Engineer: The target is a universal stress protein from Streptomyces: MTRIGVTGHRDLPEAVLPRVRVGIETALGRGGSRATEALTSLAPGADQLFAALALARRIPVTAVIPGMDYEAHLGGADTRAAYRGLLSACAQRIEMPAEPTHEDAYFAAGRWIVDHVDRLVAVWDGQPARGLGGTGDVVAYARRNAVPVSVLWAPGAIRR

The starting design is an 87-residue minibinder: MSADSEASELLKALARGEVTEESIRRFLKAQGFSEEDISEILRLVRVYKSKGLDIKDIVLFLVIAKFTVPKSELIEALREVVEEASQ

Structure prediction before any mutation:
Amino acid sequence: MTRIGVTGHRDLPEAVLPRVRVGIETALGRGGSRATEALTSLAPGADQLFAALALARRIPVTAVIPGMDYEAHLGGADTRAAYRGLLSACAQRIEMPAEPTHEDAYFAAGRWIVDHVDRLVAVWDGQPARGLGGTGDVVAYARRNAVPVSVLWAPGAIRR
Amino acid sequence: MSADSEASELLKALARGEVTEESIRRFLKAQGFSEEDISEILRLVRVYKSKGLDIKDIVLFLVIAKFTVPKSELIEALREVVEEASQ
């Protein structure tokens, strides 16, 4: 039984996409070594790619929804439609308690994922989080709690 | 009809259980794929479906991959998804 979580940037430069895709596929595993559960908040970018790859490989996805008006803050119509489509295909939905700020809500969801997985995939440029609950904060939390982290990024690529 | 409009139409068709090869073809044309590449993508979708797998998951992959995988690499990414899903 292997549960894999994801955290990562929403805006992925084109240069990192091949490494990120292959790294996610490696973390999800193959055949009998395939992950038994994938956990994500379905944010645009890293999260949605992770979920799509897991679902297409018949790995059940658990959506961990930040305690806020989350869908309304995901961007434009196509991004929200993709979110709804992925969410409808998830095996389970965890709705986190409300938080005072969006940053608190994001970080609470990230910690919950880390607390319920055996490994974390981080699509992350290695830079400190720009605000509370960013990718760097979730990675730091995972490391403090001895959850192995696989960091996926291309050398020299710059986050937009 | 724009590329964004075709993605929305495909997702609507998916929600209604009405996805066809023609709806996938229209989406791919709108994304600028050649007829040769569209034919290969549709072949891979048929392989996925022939394994008894849910077409919803491969359609979601195509839509998400449009936003997150370079167009030049989509077919190889799809091959890998189909191969692994068959195991």

How does it sit on the target?

Analyst: Every structure and effect here comes from computational prediction, not measurement. The binder's fourth helix lays L60, F61 and I64 on a largely nonpolar helical patch that includes target A52, L53, G85 and L86. Its fifth helix runs past target R21, R30, R57 and R58, and its first helix meets target D78, A81 and A82. This design is the initial parent sequence.

Engineer: Binder D4 is near the like charge of target D78, L60 rests on target G85 and L86, V69 touches target R21, and E84 forms a salt bridge with target R30. Any binding benefit from D4N/L60Y/V69F/E84S?

Analyst: None. It's a predicted liability. N4 hydrogen-bonds to target D78, Y60 to target G85 and S88, and F69 also reaches target L17 and L49. S84, however, gives up the salt bridge. That loss or the added aromatic bulk may outweigh the gains, but no replacement can be singled out.

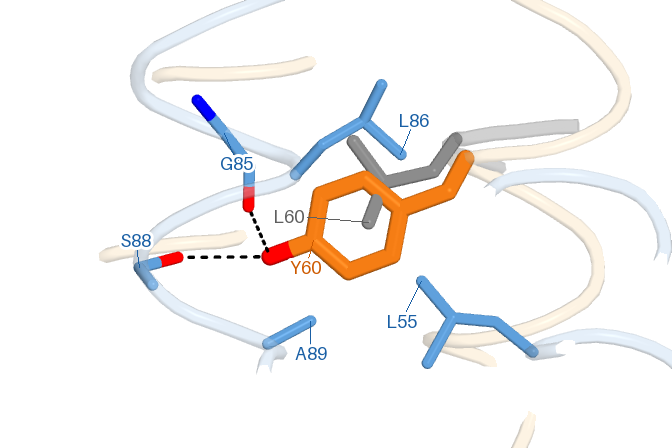
L60Y near target G85, L86, S88 and A89, with the old side chain gray, the new one orange and target residues blue. Throughout, dashed lines are the polar contacts of just the one model drawn; only those that persist from model to model count as bonds in the text.

Engineer: A77, in the binder's fifth helix, lies against target R21. Is A77G deleterious to binding?

Analyst: Yes, it is predicted to be deleterious. G77 makes no lasting contact with the target, and binder F61 and I64 lose touch with target A52 and L86, respectively. Glycine removes a methyl group and probably loosens the helix too.

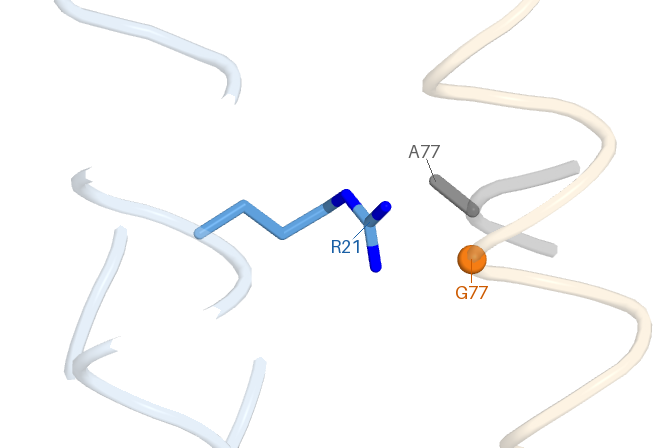
A77G beside target R21.

Engineer: F67, in the binder's fourth helix, only grazes target D78. Does F67K compromise recognition of the target?

Analyst: No, modelled recognition is essentially unaffected, and the parent sequence stays. K67 also just brushes target D78, so neither side chain seems to contribute much in this setting.

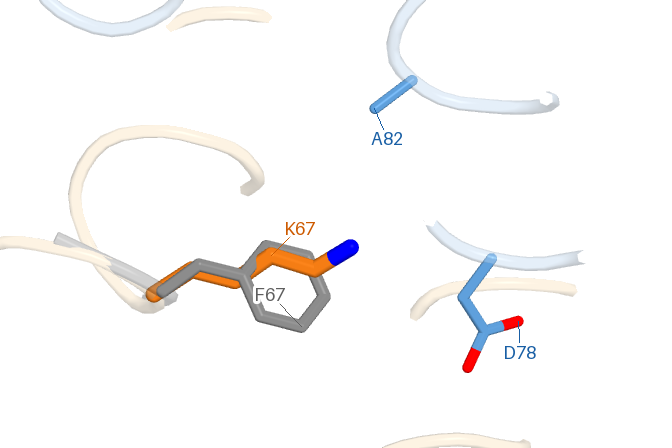
F67K with target D78 and A82.

Engineer: Binder K56, on the same helix, touches target A89. Any binding benefit from K56E?

Analyst: None. It's a computed liability. E56 only skims target G85, S88 and A89, and binder A85 loses its backbone hydrogen bond to target R58. Lysine's longer chain may reach the surface better, and a negative charge may be unwelcome near the end of that target helix.

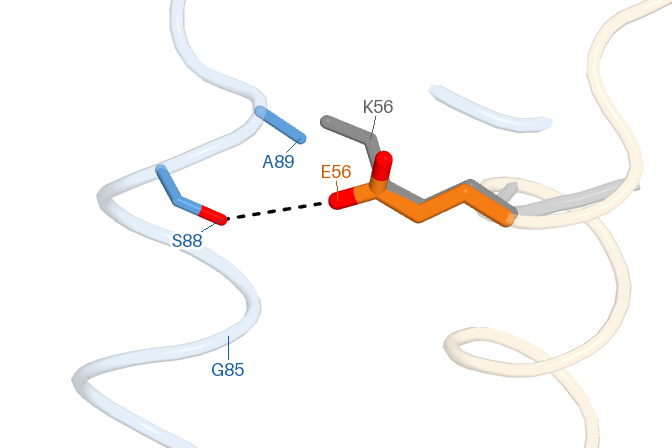
K56E with target G85, S88 and A89.

Engineer: Binder P70 sits in a loop against target L17, and V81, in the fifth helix, meets target A56. Is P70E/V81L deleterious?

Analyst: Yes, severely so in the prediction. E70 has no stable partner, while L81 still meets target A56. Binder Y48 also loses its hydrogen bond to that alanine's backbone. Losing proline's rigidity and nonpolar contact could be responsible, as could leucine's shape.

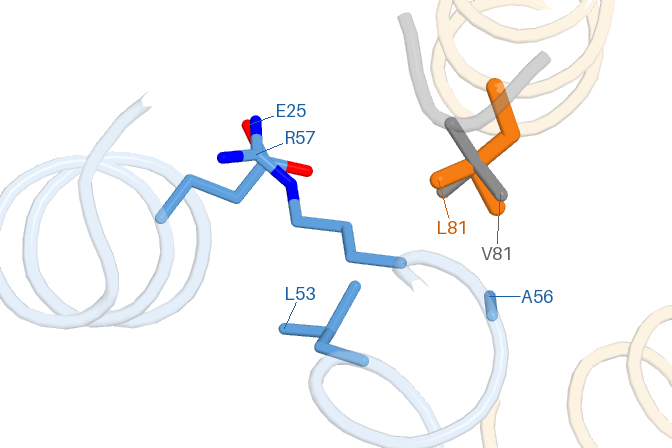
V81L among target E25, L53, A56 and R57.

Engineer: E73, in the binder's fifth helix, leans on target P18. Does E73V compromise recognition?

Analyst: Yes, predicted recognition is compromised, although V73 touches both target P18 and R21. An acid plausibly suits the surroundings of that arginine better than a nonpolar group, and valine is also a poorer helix former.

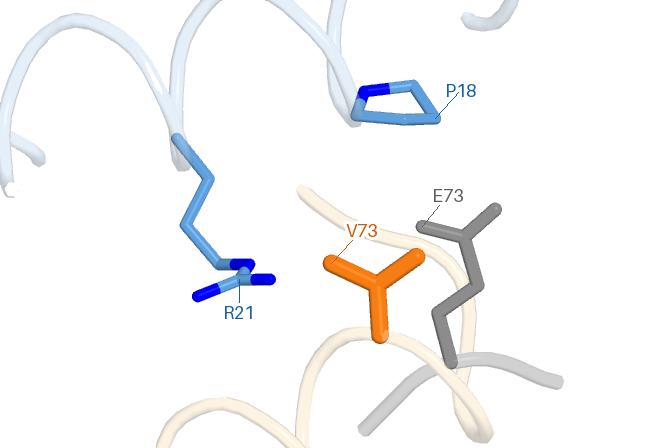
E73V beside target P18 and R21.

Engineer: Binder L53 and A85 contact target R58, F61 covers target A52 and L53, and E84 pairs with target R30. Any benefit from L53Q/F61M/E84Q/A85Q?

Analyst: None. It's a large predicted liability, and the mutant cannot be placed reliably on the target. It gives up a central aromatic ring and a paired charge together, which may be too much, though the individual costs are unknown.

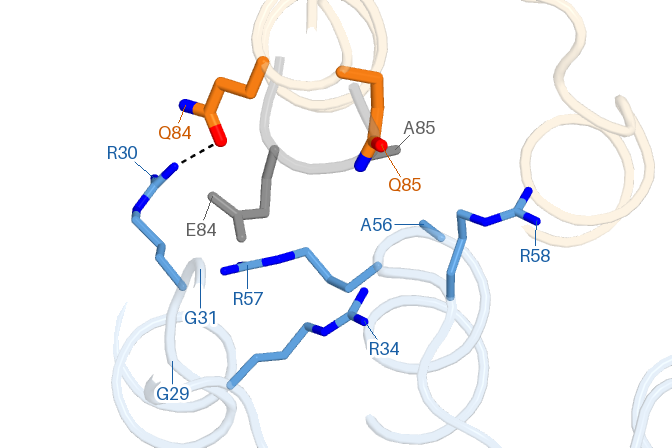
E84Q/A85Q with target R30, G31, R34, R57 and R58.

Engineer: Binder L60, in the fourth helix, lies across target G85 and L86. Is L60S deleterious to binding?

Analyst: Yes, it is expected to be highly deleterious. This replacement alone leaves the binder's position uncertain. Target G85 has no side chain, so it probably leaves a shallow hollow that leucine covers and a small, polar serine cannot.

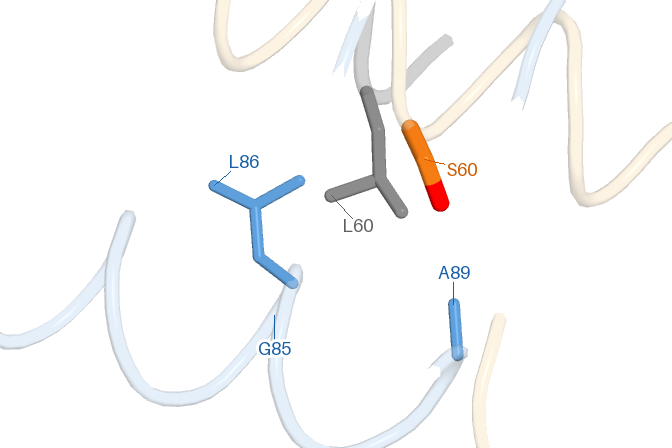
L60S with target G85, L86 and A89.

Engineer: Binder L53, in a loop, touches target R58, and binder E73 touches target P18. Does L53F/E73K compromise recognition?

Analyst: Yes, computed recognition is badly compromised, and no dependable bound arrangement emerges. Lysine could be repelled by target R21, consistent with the cost of removing the acid in E73V, but the phenylalanine may contribute too.

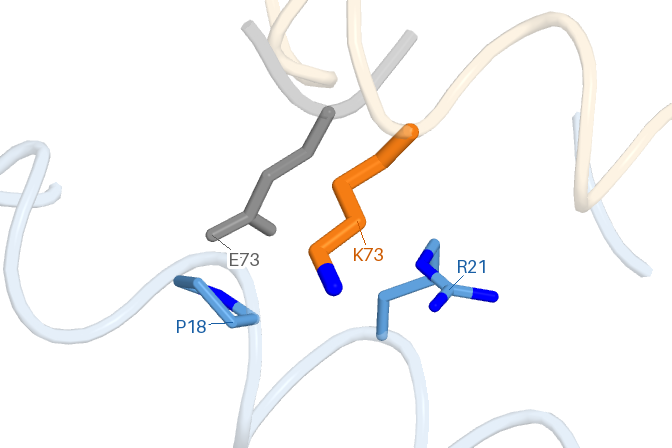
E73K with target P18 and R21.

Engineer: Binder I64 nestles among target Q48, A52 and L86, and binder V81 rests on target A56. Any binding benefit from I64V/V81I?

Analyst: Yes, a predicted benefit, and this mutant becomes the parent sequence. V64 keeps those neighbours and adds target L49, I81 stays on target A56, and binder K66 gains a salt bridge with target D78. Trimming one side chain and enlarging the other may seat the helices better, though the credit belongs to the pair.

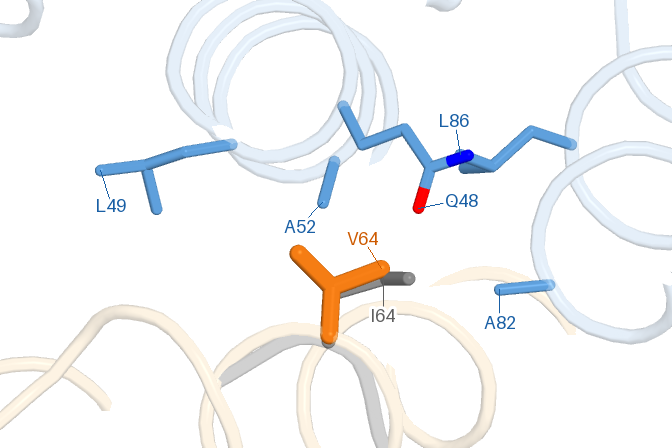
I64V among target Q48, L49, A52, A82 and L86.

Engineer: In this parent sequence, binder L60 still covers target G85 and L86. Is L60W deleterious?

Analyst: Yes, strongly deleterious as modelled. W60 touches the same residues, but binder D57, T68 and V69 come away from target L55, L49 and R21, respectively. The large ring probably props the helix off the surface, so size seems to matter as well as nonpolar character.

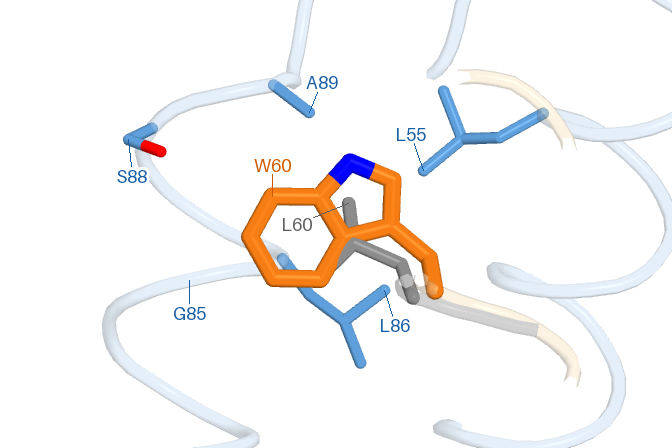
L60W with target L55, G85, L86, S88 and A89.

Engineer: Binder F33 lies in a loop and has no consistent contact with the target. Does F33Y compromise recognition?

Analyst: No, predicted recognition improves greatly, and F33Y joins the parent sequence. Y33 has no consistent contact either. Elsewhere, binder Y48, I81 and E84 settle against target A56, L53 and R30, respectively, while binder S8 loses its hydrogen bond to target D78 and E80 its salt bridge to target R21. The hydroxyl may adjust the binder's own fold, but the contacts don't explain so large a gain.

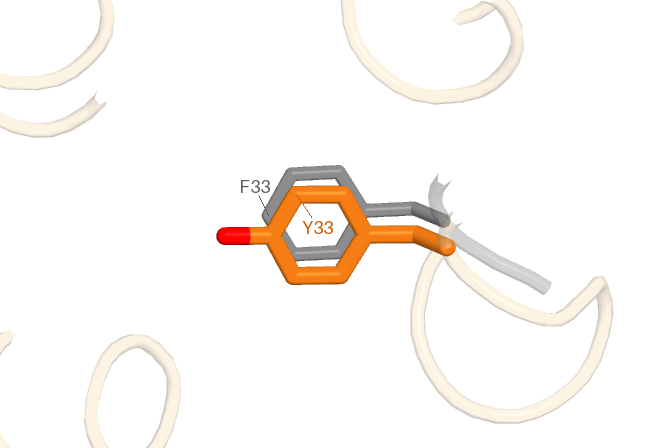
F33Y, with no target residue close enough to be drawn.

Engineer: S5, in the binder's first helix, also lacks a regular partner on the target. Any benefit from S5E?

Analyst: No benefit and no harm are predicted, so it isn't kept. Binder A85 regains its backbone hydrogen bond to target R58, but E5 itself stays unengaged, which probably explains the tolerance.

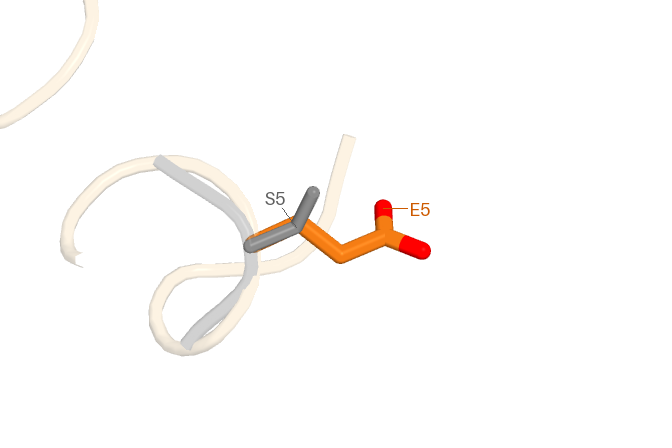
S5E, with no target residue near enough to show.

Engineer: Binder S8 now grazes target D78, F67 lies against that same residue, D57 touches target L55, and E84 contacts target R30, G31 and R57 while forming a salt bridge with target R34. Is S8I/D57Y/F67K/E84D deleterious?

Analyst: No, it is predicted to be advantageous, and all four replacements enter the parent sequence. I8 rests on target A77 and D78, and Y57 spans target L55 and A89. K67 forms a salt bridge with target D78 and a hydrogen bond with target T79, while D84 pairs with target R34 and R57. Broader packing and better charge matching are both plausible causes. F67K alone is neutral in the starting design, so its share here is uncertain.

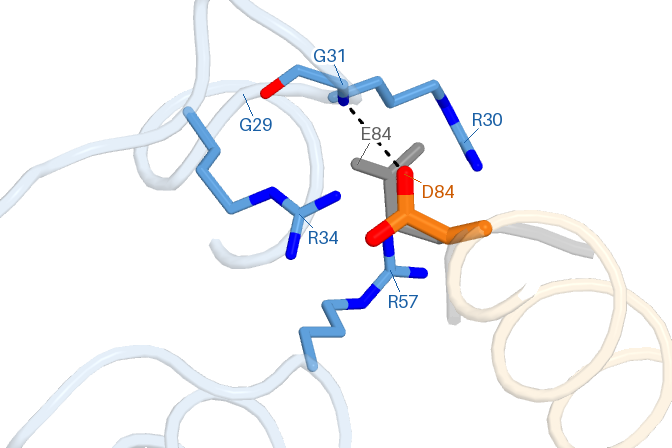
E84D among target R30, G31, R34 and R57.

Engineer: Binder L60 remains on target G85 and L86. Does L60P compromise recognition?

Analyst: Yes, modelled recognition is compromised. P60 touches target A52 and L86 but leaves target G85, and binder I8 slips off target A77. Proline is nonpolar, but it lacks leucine's reach and may distort the helix.

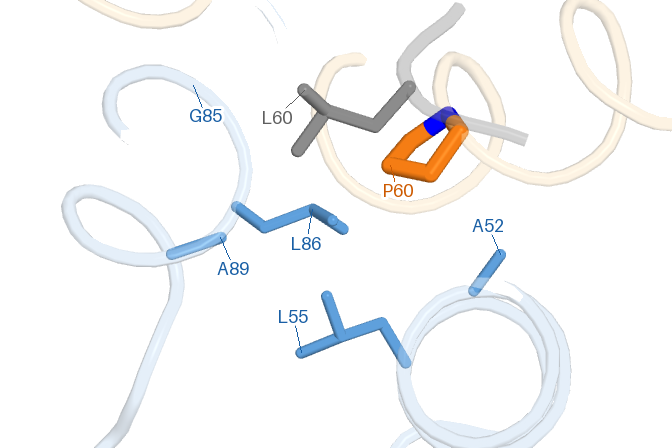
L60P with target A52, L55, G85, L86 and A89.

Engineer: Binder D4 lies against target D78 despite their like charges, and binder S5 is still unengaged. Any binding benefit from D4T/S5E?

Analyst: No benefit, no harm in the prediction, and the parent sequence stands. T4 touches target D78 without the charge conflict, and E5 finds no steady partner. That repulsion apparently costs little, unless the two replacements offset each other.

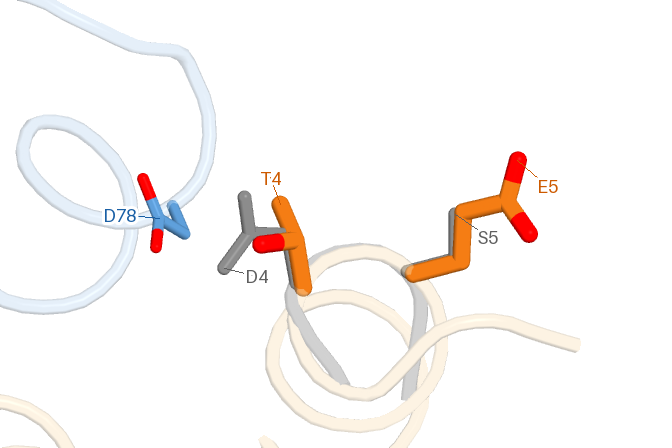
D4T/S5E with target D78.

Engineer: With binder D4 still against target D78, is D4E deleterious?

Analyst: No, it is computed to be neutral and isn't carried forward. E4 retains both the contact and the like charge. This position, near the start of the chain, may be mobile enough to accommodate either acid.

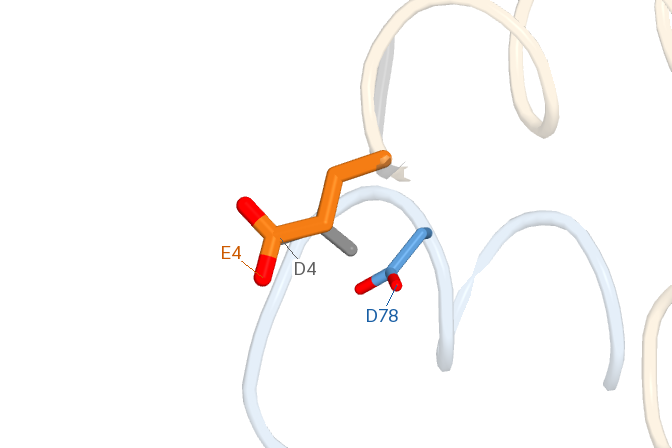
D4E beside target D78.

Engineer: Which design comes out best overall?

Analyst: The one carrying S8I/F33Y/D57Y/I64V/F67K/V81I/E84D. It is predicted to bind far better than the starting design, with a confidently modelled interface. Its sequence is: MSADSEAIELLKALARGEVTEESIRRFLKAQGYSEEDISEILRLVRVYKSKGLDIKYIVLFLVVAKKTVPKSELIEALREIVEDASQ

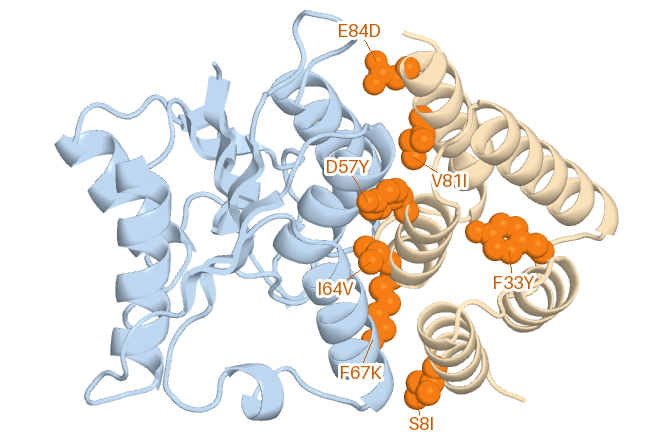
The whole final complex, with the target pale blue, the binder pale orange and side chains that differ from the start as orange spheres.

Engineer: What does this target want from a binder?

Analyst: The predictions favor a closely fitted nonpolar centre. The clearest case is binder L60 over target G85 and L86. Beside it, binder F61, V64 and I81 cover target L49, A52, L53 and A56, with the valine and isoleucine supported as a pair.

Around that centre, they favor complementary charges: binder E73 by target R21, D84 by target R34 and R57, and K66 and K67 by target D78. Binder I8 and Y57 extend the packing, though they are supported only as a group with K67 and D84. Tyrosine is strongly favored at binder position 33, apparently indirectly, while positions 4 and 5 tolerate the polar replacements tried.

On the binder, the predictions argue against serine, tryptophan or proline at 60, glycine at 77, glutamate at 56 and removing the acid at 73. Mutants that replace binder L53, F61 or P70 also fare much worse, although always alongside other replacements, so keeping those residues is the cautious choice.